# Tuning a minibinder against an enterococcal AAA family ATPase

The starting design was a 78-residue minibinder modelled against an AAA family ATPase from Enterococcus, or possibly one domain of it.

Target sequence: MVYTFFSGVHGVGKTTLMSRLKKNKEIKCFSASDLIRNSGKSIIKNQKFTSDIDENQLLLKQELLKIADKDQRIFLDGHFCLLNKEGNIENISFLTFEGTQLEKIVFLEENPVVICQRLFDRDGKKYDLEVIREFQKAEKLQAFKFSEENDIPIFVYNNESNFEELMLFVF

Starting design: GPGPNDVAVPNLMIYLGRGWWLQLIIYQSRSDPTRYVYEWYLLPEPDASGSEARYRRRAEALAERIFARLIKMKREEQ

This is the structural model for those sequences.
């Protein structure tokens, strides 16, 4: 079985969308962070990826390979980029996802001003608008690059699209 | 193609890679609301690359899968 990758920065509305999608009992939704957190914490010791992939990425890949064998429609809440402690954007290695049967990408996009407001409402602190703008731009660039390198279609979900169109794409 | 009284239901834009897009337009017949038709287009960006024939086959296959899914969903609603 294959899975659909839901890409988008924090504050873009992925949680609300995934909650809406979970109402369909034929699908299973996972988040990358939950897969890592709930894993057995065991890394495969044949460290062929260690120079290019950190431990969390190796754990995530192991868990993605396990879910790819399931006989259900799977949606993954994931990211192609991370914001590190220094505030710099770091790309997740594409090796994390290659071979895991990622079938299609949904990229969630939103006005950075709206994203900042949602994050303020959630966290109680102000986020730098230009950092959020650059982070969404970087996430989108990586999603499209992965799509090009792996022949994976992308649907961009934003204010110009609707839920019915999304449902037609993902099912 | 669709007639002047057919109503466009969704208009999906899907990126296929290397500058190629699929535009899928689905119409519902006004004279027989149980009937749907579709048309699709392969749209290049100015810098699109790779085999057009390959992307055309991918676009056609994807359009057919999405349309079949719509028909199944509409049948289940009835």
């Amino acid at each position: 079985m294959v899975y659909t990758f839901f890409s988008g920065v924090h504050g873009v509305g992925k949680t609300t969308l995934m909650s809406r999608l979970k109402k369909n009992k034929e699908i299973k939704c996972f988040s990358a962070s939950d897969l890592i957190r709930n894993s057995g914490k065991s890394i495969i010791k044949n460290q062929k990826f260690t120079s290019d992939i950190d431990e969390n990425q190796l754990l995530l890949k192991q868990e993605l390979l396990k879910i790819a064998d399931k006989d259900q429609r799977i949606f993954l809440d994931g990211h192609f980029c991370l914001l590190n402690k220094e505030g710099n954007i770091e790309n997740i290695s594409f090796l994390t996802f290659e071979g895991t049967q990622l079938e299609k990408i949904v990229f969630l996009e939103e006005n950075p001003v709206v994203i900042c407001q949602r994050l303020f409402d959630r966290d109680g602190k102000k986020y730098d608008l230009e950092v959020i703008r650059e982070f969404q731009k970087a996430e989108k660039l990586q999603a499209f690059k992965f799509s090009e390198e792996n022949d994976i279609p992308i649907f961009v979900y934003n204010n110009e699209s609707n839920f019915e169109e999304l449902m037609l794409f993902v099912f | 193609g669709p007639g002047p009284n057919d109503v466009a239901v969704p208009n999906l834009m899907i990126y296929l890679g290397r500058g190629w897009w699929l535009q899928l337009i689905i119409y519902q017949s006004r004279s027989d609301p149980t009937r749907y038709v579709y048309e699709w287009y392969l749209l290049p960006e100015p810098d699109a690359s790779g085999s057009e024939a390959r992307y055309r086959r991918r676009a056609e296959a994807l359009a057919e899968r999405i349309f079949a899914r719509l028909i199944k969903m509409k049948r289940e609603e009835q």

The binder's first strand paired with the target's, backbone to backbone, between binder Tyr15 and target Ile154. Along that strand, Pro10, Leu12 and Ile14 covered a hydrophobic patch formed by target Pro153, Leu168 and Phe169. The binder's first helix added packing and formed salt bridges to target Asp151.

All structures and outcomes here were computed, and none was confirmed by experiment. Each design mutated the baseline, the best binder so far. Residues belong to the binder unless marked as the target's.

## 1. Leu43 to Glu

Leu43, on the third strand, had no stable contact with the target. Mutating it to Glu was predicted to preserve affinity, and the baseline stayed. Glu43 made no lasting contact either, which probably explains why a charge was tolerated.

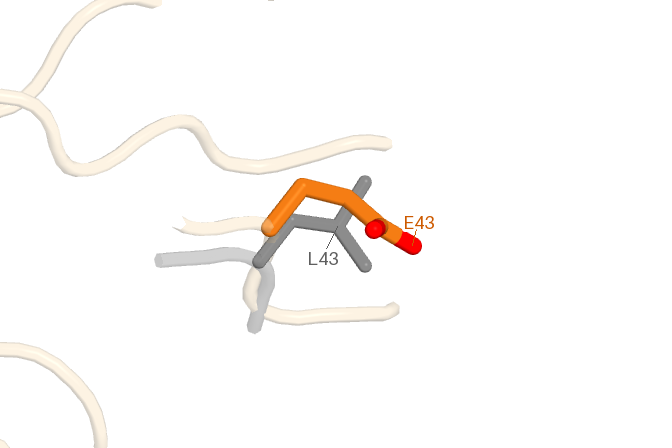
Leu43 to Glu, with the old side chain gray and the new one orange; target residues, blue in these close-ups, are too distant to appear. These views use one predicted model apiece and draw its polar contacts as dashes; only those that persist from model to model count as bonds in the text.

## 2. Pro10 to Gly

Pro10, on the first strand, rested against target Leu168. Mutating it to Gly improved predicted binding and set a new baseline.

Gly10 only grazed target Glu165, but Asn11 gained a backbone hydrogen bond to that residue, Leu12 met target Phe155, and Tyr15 packed against target Ile154. A more flexible backbone may have let the strand settle. However, the same contacts appeared in design 1 without benefit, so they cannot be the whole explanation.

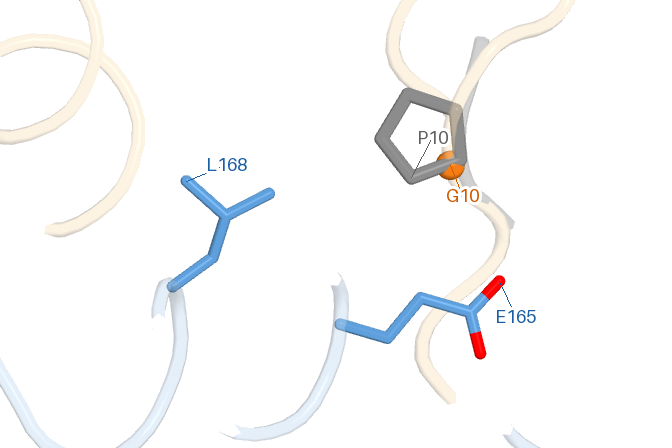
Pro10 to Gly, with target Glu165 and Leu168.

## 3. Ile14 to Trp and Arg18 to Phe

Ile14 lay against target Pro153 and Phe169, while Arg18, in a loop, formed a salt bridge with target Glu148. By the model's reckoning, the Trp14 and Phe18 variant was a far weaker binder, and it was dropped.

It could not be placed reliably on the target. Trp may have been too bulky, and Phe cannot form a salt bridge, but the two effects could not be separated.

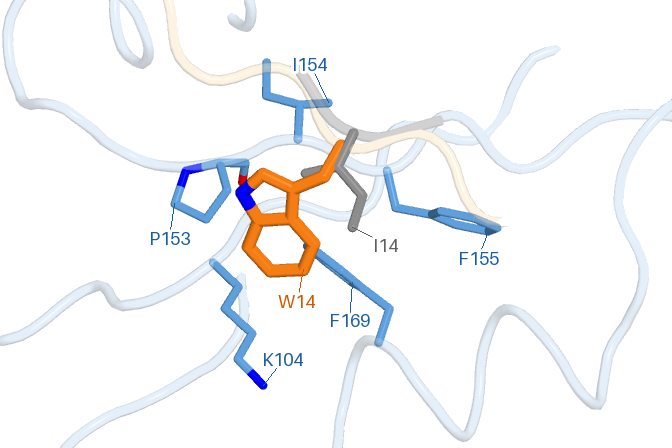
Ile14 to Trp, laid onto the earlier design's pose, with target Lys104, Pro153, Ile154, Phe155 and Phe169.

## 4. Asn11 to Ser

Asn11, on the first strand, made a backbone hydrogen bond to target Glu165. The Ser mutation was classed as reducing predicted affinity and was discarded. Its position on the target was uncertain, and since Ser can offer the same backbone bond, the contacts did not explain the loss.

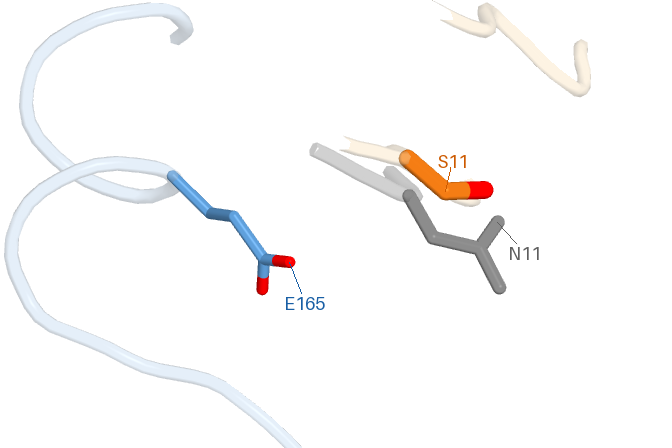
Asn11 to Ser, with target Glu165.

## 5. Met13 to Lys and Arg54 to Lys

Met13 brushed target Ile154, Phe155 and Val156, while Arg54, on the first helix, formed a salt bridge with target Asp151. Changing both to Lys gave likely better binding in the model, and the pair entered the baseline.

Lys54 kept the salt bridge, and Lys13 still lightly touched target Ile154 and Phe155. Such similar contacts offered no clear reason for the gain, and neither mutation could be credited alone.

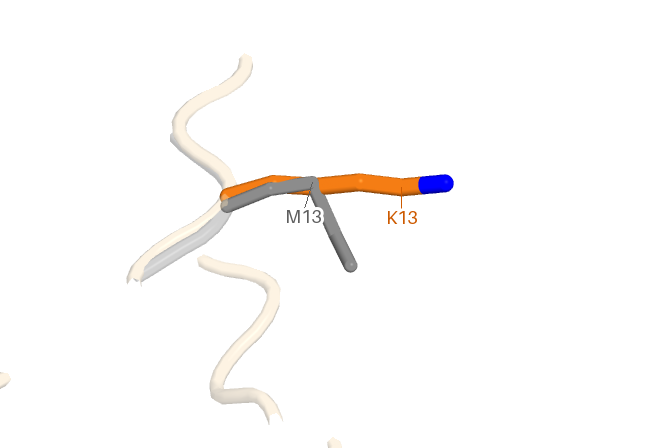
Met13 to Lys, with no target residue close enough to draw.

## 6. Ile14 to Leu

Ile14 sat on target Pro153 and Phe169. Compared with the baseline, its isomer Leu was predicted to reduce affinity sharply, so Ile stayed.

Leu14 touched target Phe155 and Phe169, leaving Pro153. Leu12 lost target Phe155 and Glu165, and Trp21 lost target Phe144. Shape apparently mattered as well as hydrophobicity: Ile branches next to the backbone, which suits strands and places its bulk differently.

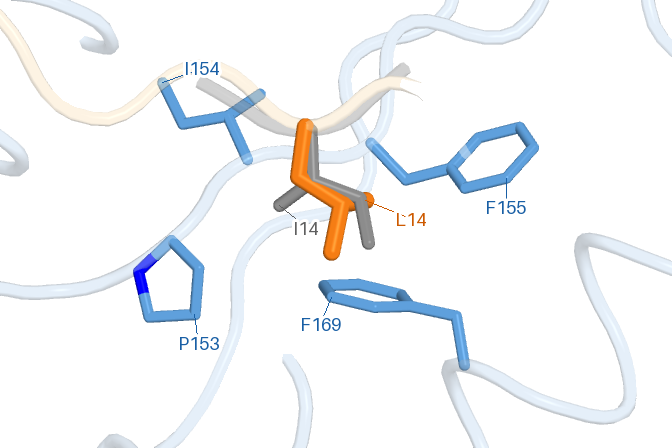
Ile14 to Leu, with target Pro153, Ile154, Phe155 and Phe169.

## 7. Lys13 to Leu

Lys13 made only glancing contact with target Ile154 and Phe155. Mutating it to Leu weakened predicted binding, and Lys was retained.

Leu13 skimmed those residues and target Val156, while Leu12 lost target Phe169. The extra hydrophobicity seemingly found little to bury itself against.

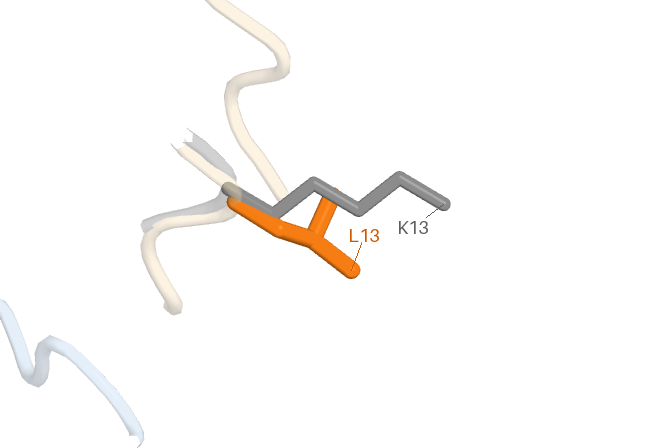
Lys13 to Leu, with no target residue near enough to show.

## 8. Leu12 to Ala

Leu12 nestled among target Phe155, Glu165, Leu168 and Phe169. The model judged the Ala variant a much weaker binder than the baseline, and it was set aside. No dependable binding arrangement emerged, plausibly because a methyl group could not fill the space Leu had occupied.

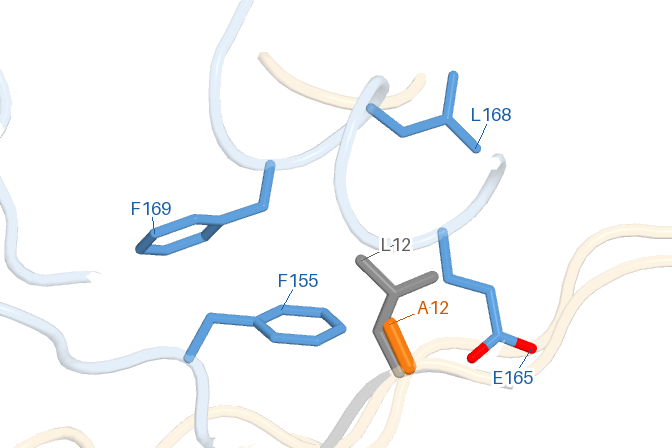
Leu12 to Ala, with target Phe155, Glu165, Leu168 and Phe169.

## 9. Ile14 to Arg

Ile14 covered the nonpolar surface of target Pro153 and Phe169. The Arg mutation was classed as strongly reducing predicted affinity and was not kept. The model could not dock it with confidence. A long, charged side chain probably suited this site poorly, since burying a charge means stripping away its water.

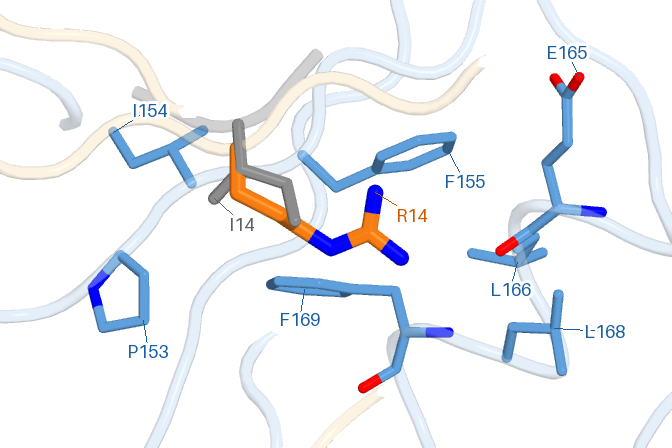
Ile14 to Arg, laid onto the earlier design's pose, with target Pro153, Ile154, Phe155, Glu165, Leu166, Leu168 and Phe169.

## 10. Leu12 to Val

Leu12 spanned target Phe155, Glu165, Leu168 and Phe169. For Val, the forecast was much worse binding, and the baseline stood.

Val12 reached only target Phe155 and Leu168. Asn11 lost its hydrogen bond, and Trp21 left target Phe144. Together with the Ala result, this suggested that the site needed Leu's length.

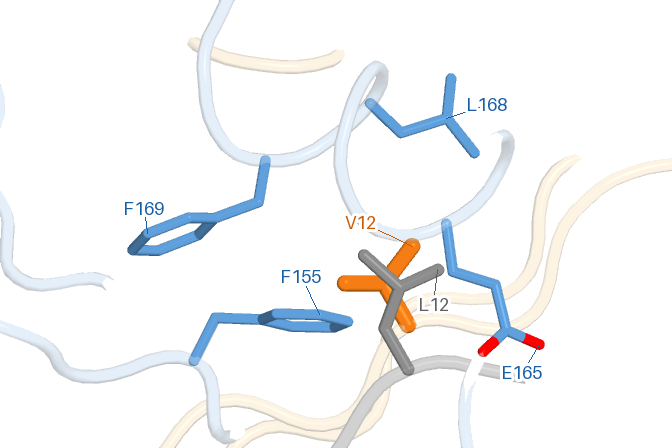
Leu12 to Val, with target Phe155, Glu165, Leu168 and Phe169.

## 11. Asn11 to Pro

Asn11 held target Glu165 through a backbone hydrogen bond. Pro in its place was predicted to reduce affinity and was not carried forward.

Pro11 had no consistent contact, and Leu12 lost target Leu168 and Phe169. New contacts, including a hydrogen bond from Tyr55 to target Asp151, did not compensate. Pro lacks a backbone NH, which may have contributed, although Ser's poor showing hinted that the Asn side chain mattered too.

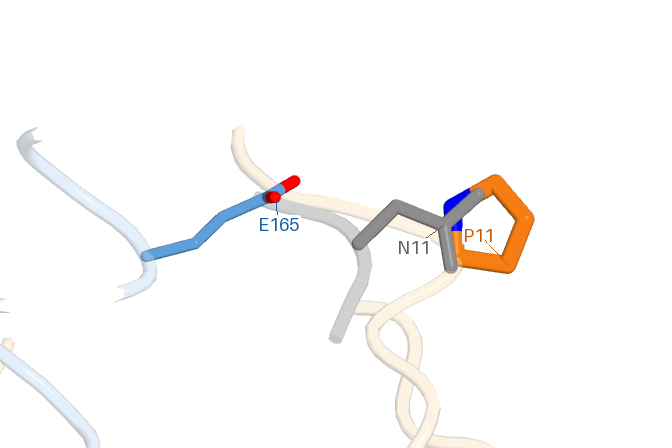
Asn11 to Pro, with target Glu165.

## 12. Leu16 to Phe and Arg69 to Lys

Leu16, on the first strand, grazed target Pro153. Arg69, on the first helix, packed against target Phe171 and hydrogen-bonded to its backbone, but lay near the positively charged target Arg73 and Lys104. Together, Phe16 and Lys69 weakened predicted binding, and neither was kept.

Phe16 pressed against target Pro153, while Lys69 touched target Leu168 and Phe171 without the hydrogen bond. Lys74 gained a salt bridge to target Glu164, but Leu12 and Tyr15 lost packing. The strand may have shifted, and either mutation could have been responsible.

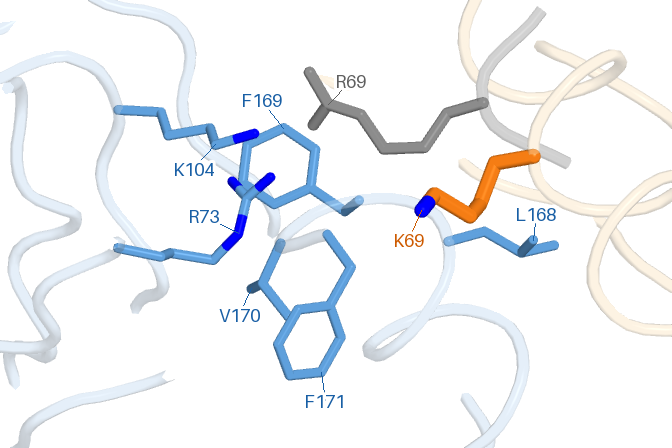
Arg69 to Lys, with target Arg73, Lys104, Leu168, Phe169, Val170 and Phe171.

## 13. Ile14 to Ala

Ile14 bridged target Pro153 and Phe169. By the model's reckoning, the Ala variant was a far weaker binder, so Ile remained.

Ala14 reached only target Phe169, and Asn11 and Leu12 both lost target Glu165. Smaller, larger, charged and differently branched replacements had now all scored poorly, suggesting a close fit to Ile, though Trp was never tested alone.

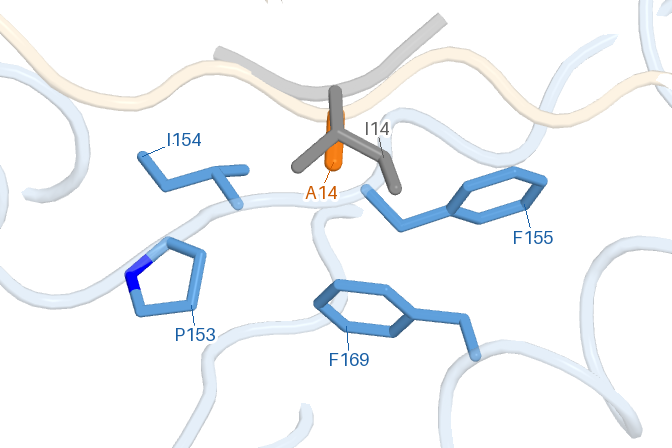
Ile14 to Ala, with target Pro153, Ile154, Phe155 and Phe169.

## 14. Arg69 to Gln

Arg69 packed against and hydrogen-bonded to target Phe171, with its charge near target Arg73 and Lys104. The Gln mutation was classed as enhancing predicted affinity and joined the baseline.

Gln69 kept the packing but not the hydrogen bond, and the binder's Met73 gained target Met167. Leu12 lost target Leu168 and Phe169, and Leu62 lost target Pro153. Relief of charge repulsion probably outweighed these losses, since Gln is neutral, unlike Arg or Lys.

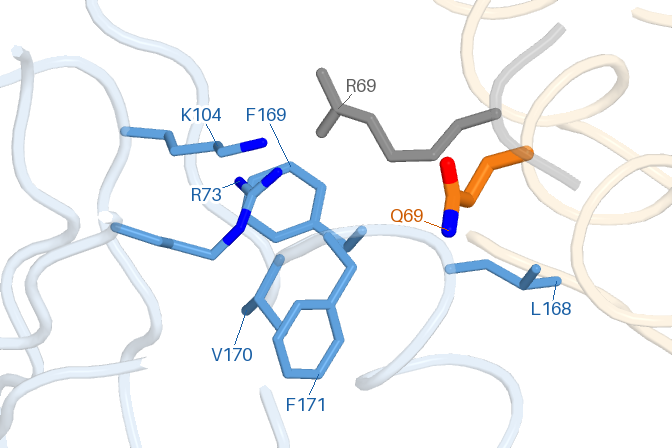
Arg69 to Gln, with target Arg73, Lys104, Leu168, Phe169, Val170 and Phe171.

## 15. Leu16 to Ala

Leu16 lightly touched target Ser147 and Pro153. With Ala, the forecast was much worse binding, and Leu was retained.

Ala16 made no stable target contact, while Gln69 picked up target Leu168. Losing such faint contacts hardly explained so large a drop, so Leu16 may have supported the binder's own fold.

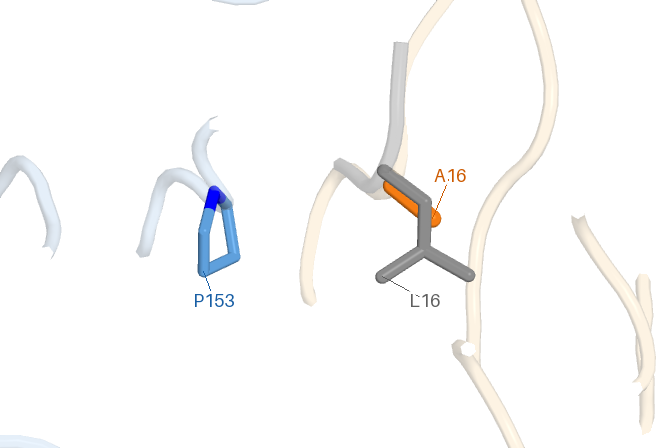
Leu16 to Ala, with target Pro153.

## 16. Lys13 to Phe

Lys13 skimmed target Ile154, Phe155 and Val156. Compared with the baseline, Phe was predicted to reduce affinity greatly, and it was discarded.

Phe13 only brushed target Ile154 and Phe155, and the binder's Met73 lost target Phe171. These small changes left the size of the drop unexplained, though the Leu and Phe results suggested that flexible, unbranched side chains such as Lys or Met fitted better here.

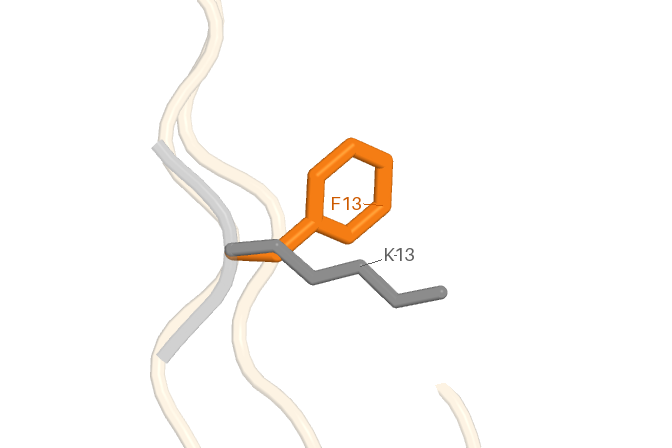
Lys13 to Phe, with no target residue close enough to draw.

## What the predictions favor

Design 14 was the best overall, with a confidently modelled interface and far better predicted binding than the start. It carried Pro10 to Gly, Met13 to Lys, Arg54 to Lys and Arg69 to Gln.

Final design: GPGPNDVAVGNLKIYLGRGWWLQLIIYQSRSDPTRYVYEWYLLPEPDASGSEAKYRRRAEALAERIFAQLIKMKREEQ

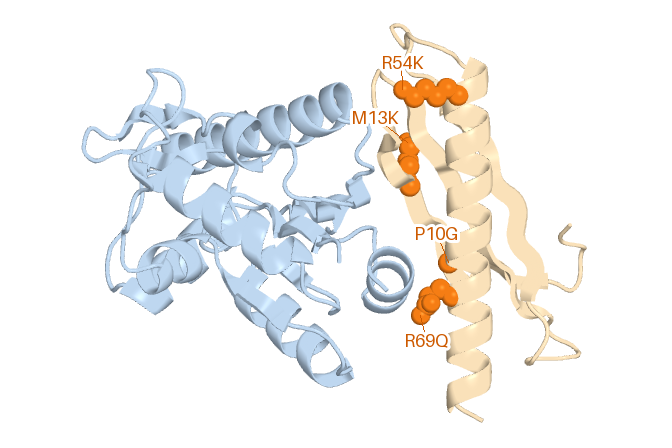
The final complex, with the target pale blue, the binder pale orange and side chains that differ from the start as orange spheres.

The predictions favored a binder strand paired with target Ile154 and carrying closely fitted hydrophobic side chains: Leu12 against target Phe155 and Glu165, and Ile14 against target Phe169. Gly was preferred to Pro at position 10, Asn to Ser or Pro at 11, and Leu to Ala at 16. Tyr15 and Trp21, never mutated, covered target Phe144.

On the helix, the best model placed positive Lys54 and Arg58 at target Asp151, and Arg65 at target Glu103. Hydrophobic Ile66, Leu70 and Met73 covered target Met167, Leu168 and Phe171, alongside a neutral Gln69.

The predictions argued against shortening Leu12, changing the size, shape or charge of Ile14, putting Leu or Phe at position 13, or keeping a positive charge at position 69, near target Arg73 and Lys104.